Client: A binder has to strip water from this surface, where greasy side chains lie among charged and polar groups, and repay that cost with contacts of its own. The target is a response regulator from Phenylobacterium sp., possibly just one domain of it, and the binder is a nanobody of 112 residues.

Target sequence: MRLRSRGRHGGRYRRLVGRMEFEFRVLAVDADDKICVLLNNLLGDRGFDVMCVSTPVAAYRAVDQEASTLHALIVDIDVGGGRMGFEVARYARRLNGAIPVIFLSSAHHDSVEKFGVPGAAHVAKPFDPGLLVMILRELAAEHT

Starting binder: EVQLVESGGGLVQAGGSLRLSCVASGITISTHIIAWYRQPPGNERDWVATIFRRSTLYADSVKGRFTVSRDNAKNTLYLQMNSLEPEDTATYYCWDEWSEIWGQGTLVTVSS

This is the structural model for those sequences.
């Protein structure tokens, strides 16, 4: 619902009533604090609510609590060592079978085809913010 | 094992059109983020366009003139280039985000 100026969406009700509900909830899993800050800044302005955690244990806990309300998972393959990002994604898919997944990586991993999850996207670091948003929106549209 | 092979380049007059092809093997192009880049003579590679599923992004310099598409059955990406200008002269490459593999490139020369 919009009380003033523009239509139902577009950021205008933020100016009047404080923080409004984001369009999509995203769990980001990355040990690098700079990545979490970047994702919050980039995606928050575009209607994404980003919850960021830095360890596989925290990621499992977040998935347990949020699986039915999460719209996407962004996960660094190398979080926790031993490419635990793949395990986090598989766990999330067991609880929300269609959850969109984006893997982030600083290194090329031939293994995403083998150890990833169906339909996941892979984005190299450093990444283009516009590309990440395009991927998220495309994956969300397929989920709908 | 991943290979990308560009073709369709050649000499064309300004205002003309060309369609480039990028045939992929070792990956399934429909599930990957694939981009077109170009390298003008003596310059660095410049991003041209990216496709993921049904979404596309274009560099401002080519928007409205270039169109990316793909044929999943042929595992092939296309770049349709219209209203070509001499500044479009470059070697054109396709690039796979996942594998970080480049093709060998195909030369496009646009004459005045």
């Amino acid at each position: 619902m919009r009380l003033r100026s523009r239509g139902r969406h577009g950021g205008r009700y933020r100016r009047l009533v404080g923080r409004m509900e984001f369009e999509f909830r995203v769990l980001a899993v990355d040990a690098d604090d700079k990545i979490c800050v970047l994702l919050n800044n980039l995606l928050g302005d575009r209607g994404f609510d980003v919850m960021c955690v830095s360890t596989p244990v925290a990621a499992y806990r977040a998935v347990d609590q949020e699986a039915s309300t999460l719209h996407a998972l962004i996960v660094d393959i190398d979080v926790g060592g031993g490419r635990m990002g793949f395990e986090v994604a598989r766990y999330a898919r067991r609880l929300n079978g269609a959850i969109p997944v984006i893997f982030l990586s600083s290194a090329h991993h031939d293994s995403v085809e083998k150890f990833g999850v169906p339909g996941a996207a892979h984005v190299a670091k450093p990444f283009d913010p516009g590309l990440l948003v395009m991927i998220l929106r495309e994956l969300a549209a397929e989920h709908t | 094992e991943v290979q990308l092979v560009e073709s369709g380049g050649g000499l064309v007059q300004a205002g003309g059109s060309l369609r480039l092809s990028c045939v992929a093997s070792g990956i399934t192009i429909s599930t990957h983020i694939i981009a077109w880049y170009r390298q003008p003579p003596g310059n660095e590679r410049d991003w041209v366009a990216t496709i993921f599923r049904r979404s596309t992004l274009y560099a401002d310099s080519v928007k409205g003139r270039f169109t990316v598409s793909r044929d999943n059955a042929k595992n092939t990406l296309y770049l349709q280039m219209n209203s070509l200008e001499p500044e479009d002269t470059a070697t054109y490459y396709c690039w796979d985000e996942w594998s970080e593999i480049w093709g060998q490139g195909t030369l496009v020369t646009v004459s005045s």

Consultant: None of these binders has been made or assayed, so every structure and outcome here is computed. Numbering runs sequentially along each chain, without an antibody scheme. The starting design has no reliably predicted position on the target, and each candidate is compared with the current lead, the best design so far.

Client: Take W98A, in the binder's CDR3, where the tryptophan has no dependable contacts yet. Is binding predicted to be more or less avid?

Consultant: Less avid, it seems. The placement stays uncertain, so no particular contact explains the drop.

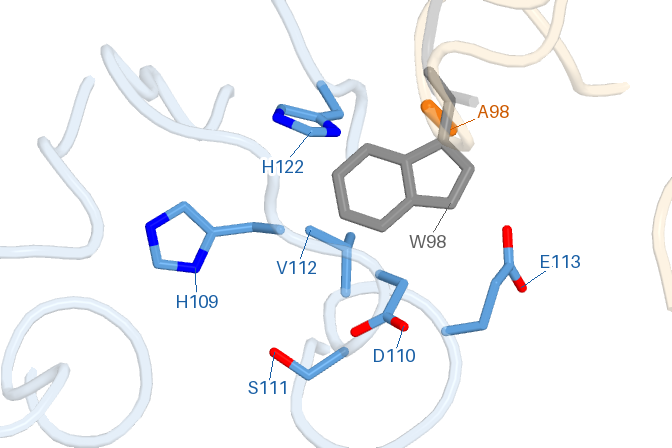
Binder change W98A near target V112, E113 and H122, with the old side chain gray, the new one orange and target residues blue. Here and below, any dashes link polar atoms that lie close in one sampled model; the description keeps to bonds found in a majority of the models.

Client: I33L/W98G changes CDR1 and CDR3 together, at residues with no established partners. Would you label it gain, loss or neutral?

Consultant: A predicted loss, again without a settled pose. Leucine moves a branch and glycine removes a whole side chain, but their effects can't be separated.

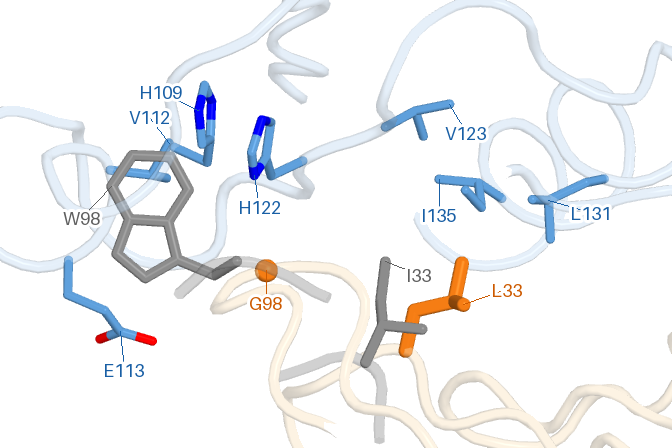
Binder changes I33L/W98G, with target H122, V123, L131 and I135.

Client: Quick check on S55G, at a CDR2 serine whose contacts are also unknown: gain, loss or wash?

Consultant: A computed loss. Glycine gives up a hydroxyl and loosens the backbone, though with the binder still unplaced, either explanation is a guess.

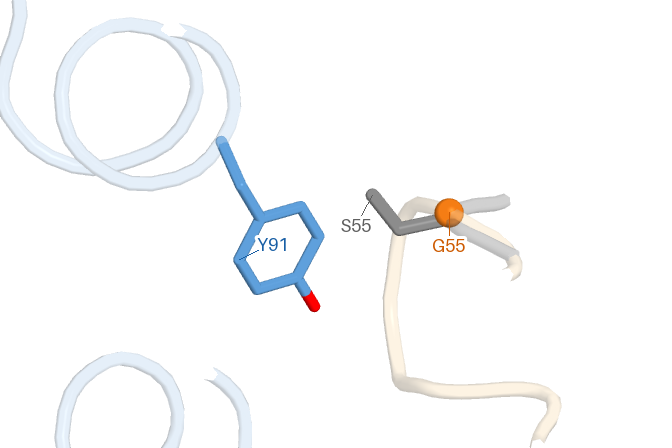
Binder change S55G near target Y91, with the old binder laid onto the new pose.

Client: Could you tell me whether S55T, at that same serine, improves the predicted affinity?

Consultant: No, it drops, and the pose remains unresolved. Threonine keeps the hydroxyl, so that group alone is apparently not enough. S55 stays.

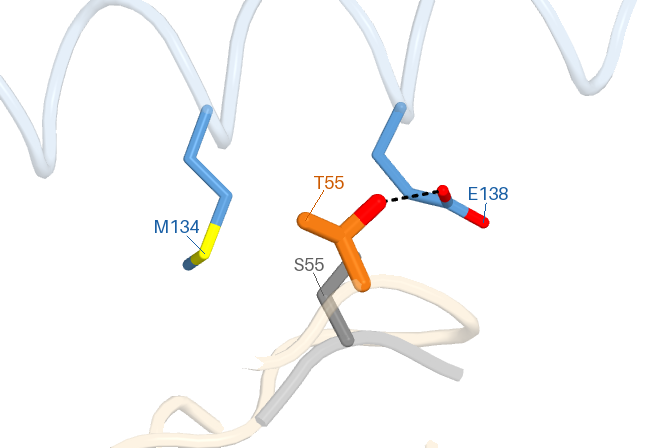
Binder change S55T, with target M134 and E138.

Client: I33V shortens the CDR1 isoleucine, which has no known partner. More or less avid in the model?

Consultant: More avid, it seems, and this becomes the current lead. The binder now has a defined position, with V33 against L131 and I135 on a target helix. Valine is still hydrophobic and branched near the backbone, and being one carbon smaller may let it sit more snugly there.

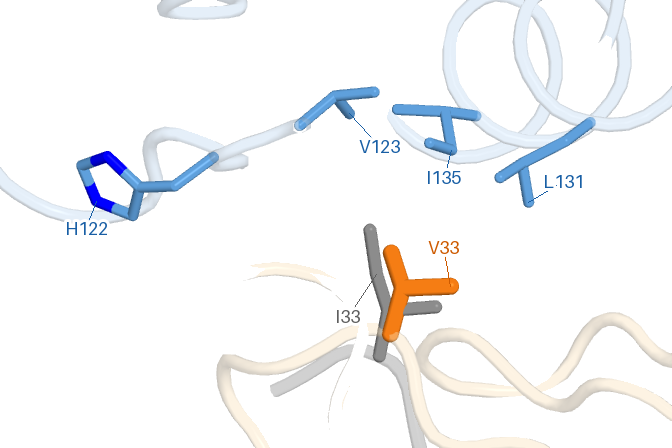
Binder change I33V, with target V123, L131 and I135.

Client: Next is T31E/E100M. Binder T31, in CDR1, only grazes target A120, while E100, in CDR3, rests on target A124. What label does the pair get?

Consultant: A large predicted gain, so both changes are carried forward. M100 lies along target S105, S106, A107 and A124, while E31 has no lasting contact. Binder E97 stops packing on target V123 and gains a hydrogen bond to the backbone of A124. Binder R54 loses its salt bridge with target E138, and W98 leaves target I77.

Replacing a carboxylate with a flexible, nonpolar chain plausibly suits these small, uncharged residues, since burying an unpaired charge is costly. But the changes arrive together, so neither can take the credit alone.

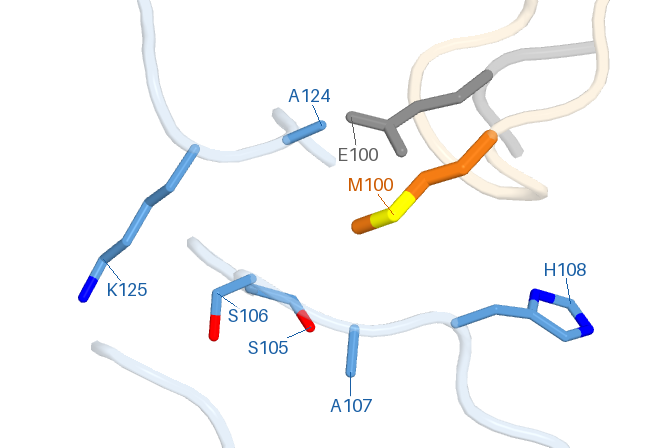
Binder change E100M, with target S105, S106, A107 and A124.

Client: Binder W98 now leans on H122, in a target strand. Is W98N a gain, loss or wash?

Consultant: A predicted loss. N98 still touches H122, and binder L57 picks up target L131. Asparagine offers much less surface than the indole ring, which may be the cost, though the contacts alone don't account for it.

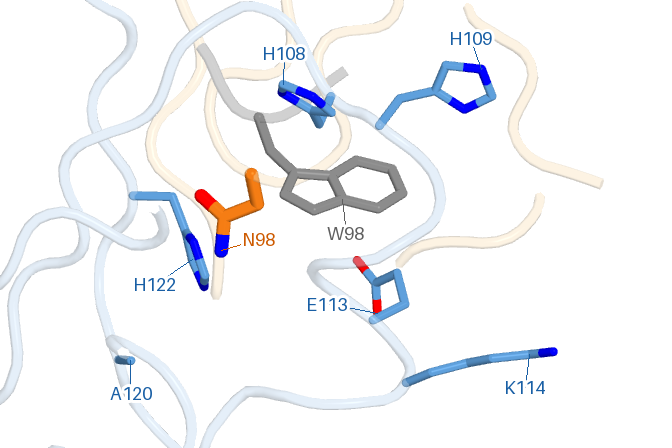
Binder change W98N, with target H108, E113 and H122.

Client: Binder E97, in CDR3, hydrogen-bonds to the backbone of target A124. Does E97F improve the computed affinity?

Consultant: No, it falls steeply, and the binder no longer has a trustworthy placement. A phenyl ring cannot accept that hydrogen bond, and it may also be too bulky beside the strand.

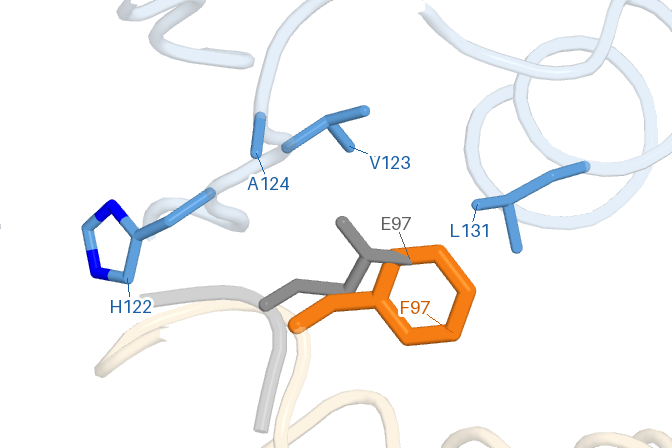
Binder change E97F, with target H122, V123, A124 and L131.

Client: M100L replaces the methionine that covers target S105, S106, A107 and A124. Is the modelled binding more or less avid?

Consultant: Far less avid, it seems. L100 loses that packing and merely brushes target H108. Both residues are hydrophobic, so shape is the likely difference: slender methionine can bend along a surface that branched leucine cannot follow.

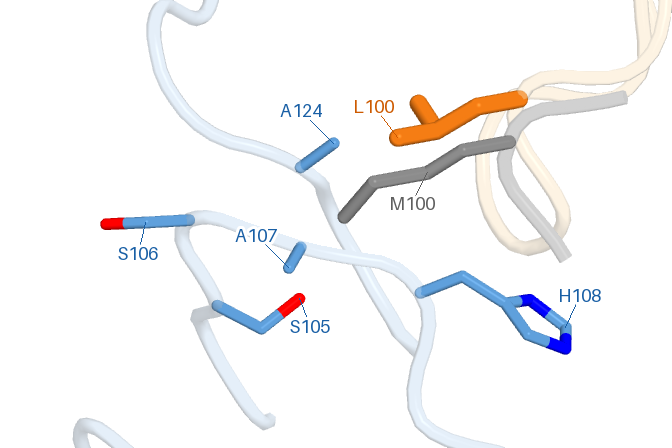
Binder change M100L, with target S105, S106, A107, H108 and A124.

Client: Binder S99, in CDR3, makes only glancing contact with H108, in a target loop. How would you label S99T?

Consultant: A predicted gain, and it joins the current lead. T99 forms a hydrogen bond to H108 through its backbone. Since the side chain isn't making that bond, I infer that threonine's branch steadies CDR3 in a suitable shape.

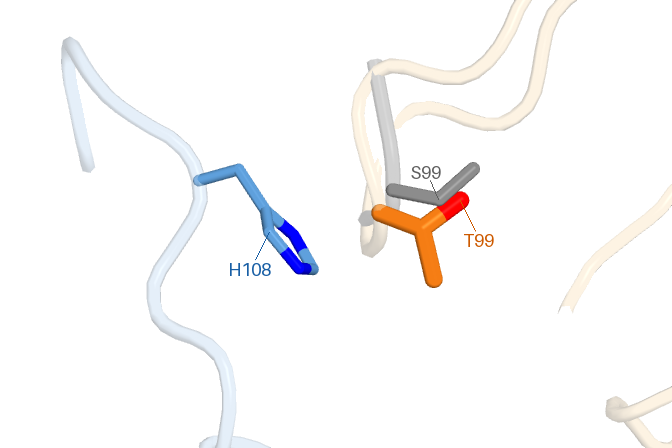
Binder change S99T, with target H108.

Client: Quick check on I27L, where the CDR1 isoleucine just skims target E113: gain, loss or wash?

Consultant: A computed loss. L27 has no consistent target contact, although binder W98 gains packing on target I77 and F86. The contacts don't explain the result well; perhaps I27 helps shape its own loop.

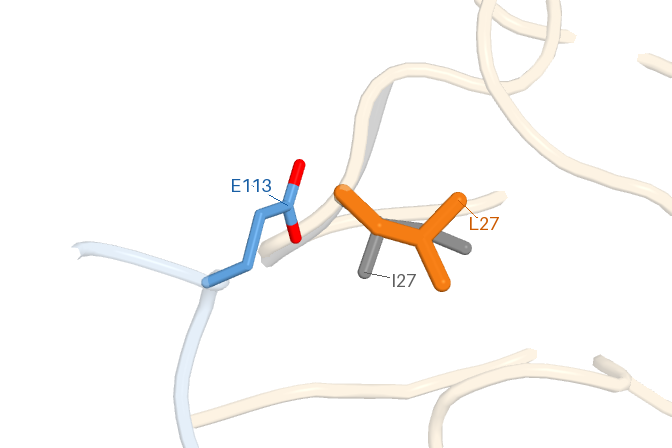
Binder change I27L, with target E113.

Client: Binder R53, in CDR2, packs against target E138 and E142, forms a salt bridge with E142 and hydrogen-bonds to the backbone of G119. Does R53G improve the predicted affinity?

Consultant: No, it drops sharply, and the pose becomes uncertain. Arginine links an acidic stretch of helix to a neighbouring loop, and glycine has neither the reach nor the charge. That link probably helps anchor the binder.

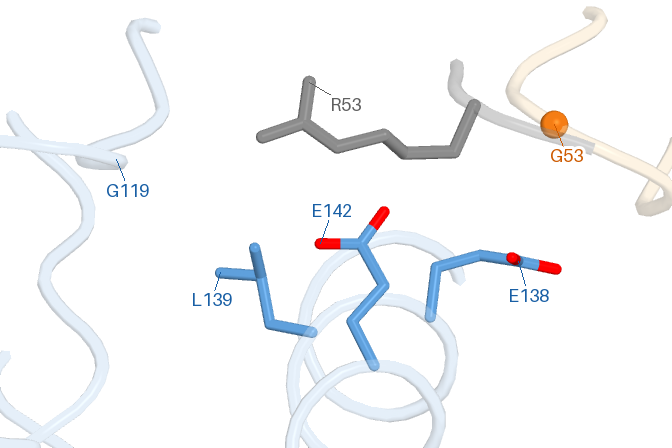
Binder change R53G, with target G119, E138, L139 and E142.

Client: In the current lead, binder W98 packs on target E113 and H122 and hydrogen-bonds to H122. After W98I, is binding expected to be more or less avid?

Consultant: Much less avid, it seems. I98 still meets H122, but the hydrogen bond and the E113 contact disappear, while binder L57 gains target G130. A purely greasy, branched side chain is probably a poor match for these polar neighbours.

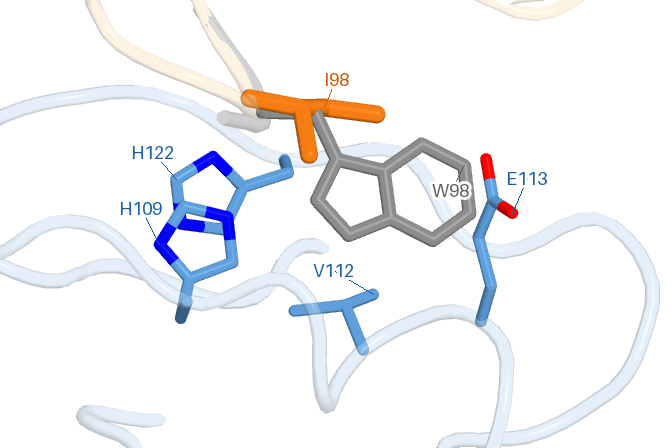
Binder change W98I, with target V112, E113 and H122.

Client: E97N/W98E changes both the glutamate bonded to the A124 backbone and the tryptophan against E113 and H122. Gain, loss or neutral?

Consultant: About neutral in the prediction, so the current lead stays. N97 keeps the backbone bond and packs on target V123. E98 contacts target V112 and H122, while binder R53 loses its bond to G119.

This suggests that position 97 needs a hydrogen-bonding group more than a charge. Tryptophan is also replaceable in this pairing, though one change could be compensating for the other.

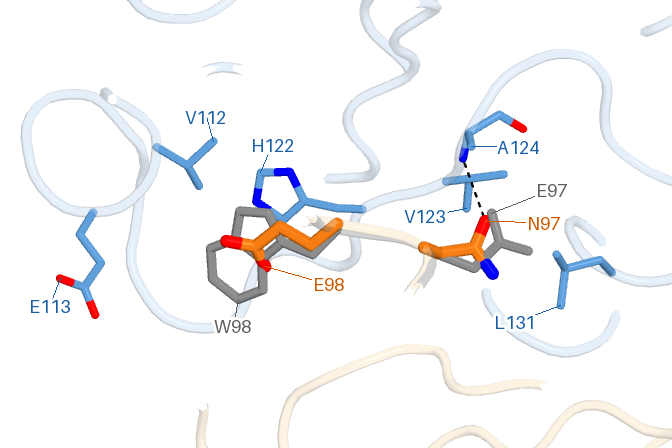
Binder changes E97N/W98E, with target V112, E113, H122, V123 and A124.

Client: What about E97Y, at the same glutamate bonded to target A124: gain, loss or wash?

Consultant: A large predicted loss, leaving no dependable pose. Tyrosine can hydrogen-bond, but its hydroxyl sits at the far end of a rigid ring. With phenylalanine faring similarly, the likely lesson is that aromatic bulk doesn't fit beside this strand.

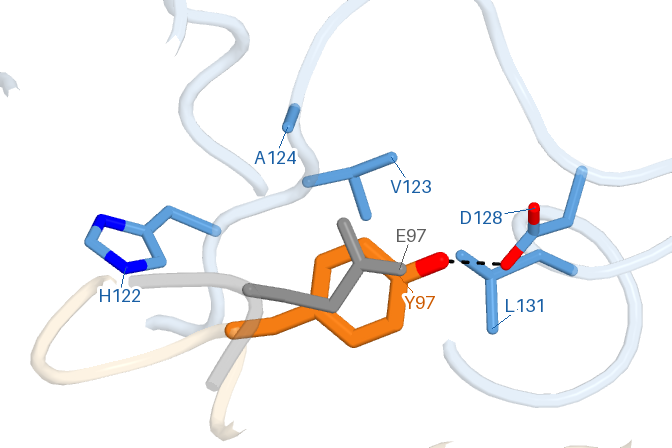
Binder change E97Y, with target H122, V123, A124 and L131.

Client: M100R returns to the methionine lying over target S105 through A107 and A124. Does the modelled affinity improve?

Consultant: No, it drops a long way. R100 keeps only A124 from that patch, and binder R53 loses its packing on target E142. Arginine is long and flexible, but its charged tip is probably hard to bury here. Together with leucine, it suggests that both shape and low polarity matter.

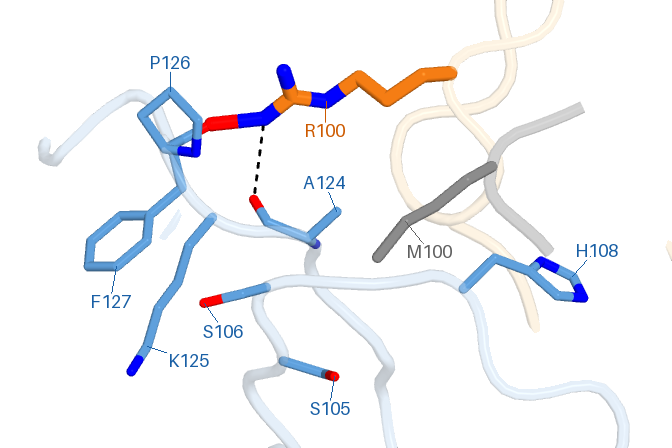
Binder change M100R, with target S105, S106, A124 and K125.

Client: I51V/R53Q lies in CDR2. Binder I51 lightly touches target M134, and R53 engages G119, E138 and E142. More or less avid by prediction?

Consultant: Far less avid, it seems. V51 touches M134 just as lightly. Q53 packs on E138 and hydrogen-bonds to E142, but the salt bridge and the G119 bond are gone. Losing the arginine is the likelier cause, given R53G, although the valine may contribute.

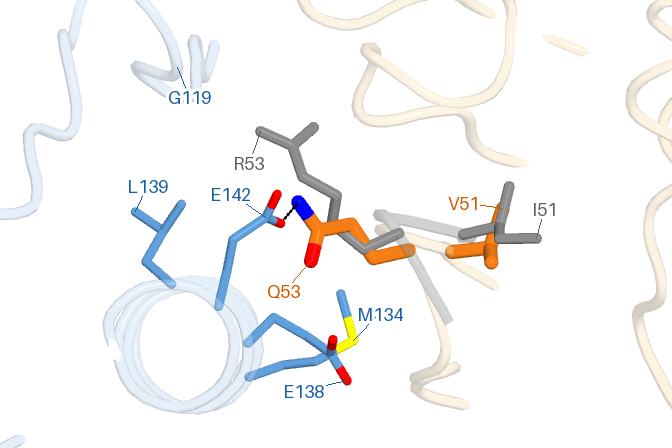
Binder changes I51V/R53Q, with target G119, M134, E138 and E142.

Client: Also in CDR2, binder T50 rests on target L131, and F52 nestles among A121, I135, E138 and L139. What is the label for T50I/F52D?

Consultant: A large predicted loss, with the placement no longer reliable. Aspartate would put a negative charge into a mostly hydrophobic pocket beside E138, which looks unfavorable. Isoleucine might also crowd L131, and the pair doesn't separate those effects.

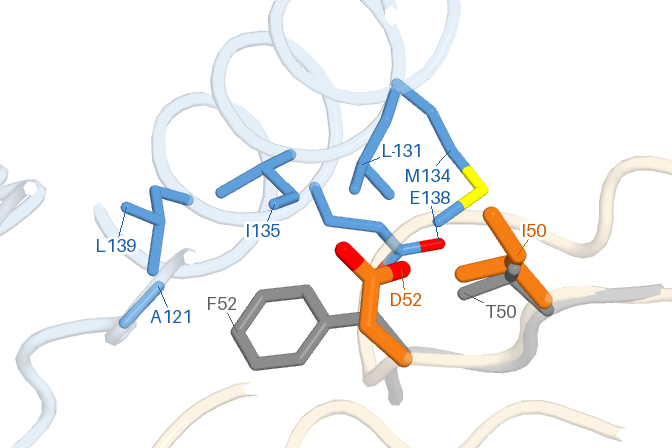
Binder changes T50I/F52D, with target A121, L131, I135, E138 and L139, and the variant laid onto the earlier design's pose.

Client: Which design comes out best overall?

Consultant: The one carrying T31E/I33V/S99T/E100M. It is predicted to bind far better than the start, with a confidently modelled interface.

Final binder: EVQLVESGGGLVQAGGSLRLSCVASGITISEHVIAWYRQPPGNERDWVATIFRRSTLYADSVKGRFTVSRDNAKNTLYLQMNSLEPEDTATYYCWDEWTMIWGQGTLVTVSS

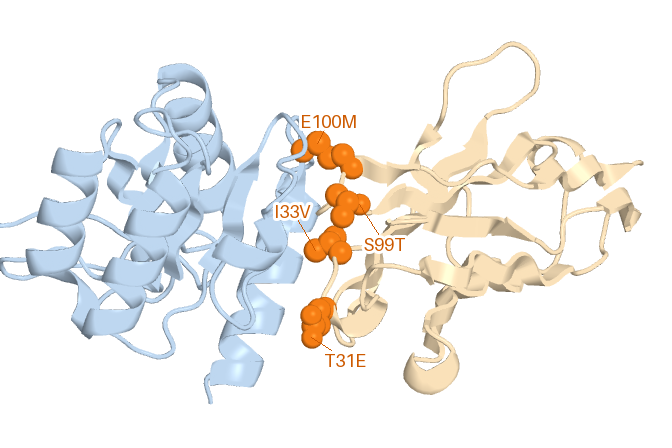
The final complex, with the target pale blue, the binder pale orange and side chains that differ from the start as orange spheres.

Client: So what does this target want from a binder?

Consultant: The predictions favor close nonpolar packing on the helix face, bordered by polar contacts. Binder V33, T50, F52 and L57 between them cover target L131, M134, I135 and L139, with compact valine at 33 and an aromatic ring at 52. On the acidic side, R53 supplies a long, positive side chain for E142, and small S55 hydrogen-bonds to E138. Binder H32 adds a hydrogen bond to target E113.

In CDR3, they favor a modest polar side chain at 97 for the A124 backbone, tryptophan at 98 against H122, threonine at 99 beside H108, and slim, uncharged methionine at 100. Glutamate at 98 holds level when paired with N97.

They argue against aromatic rings at 97, small or aliphatic replacements at 98, leucine or arginine at 100, giving up the charge at 53 and, less certainly, putting an acid at 52.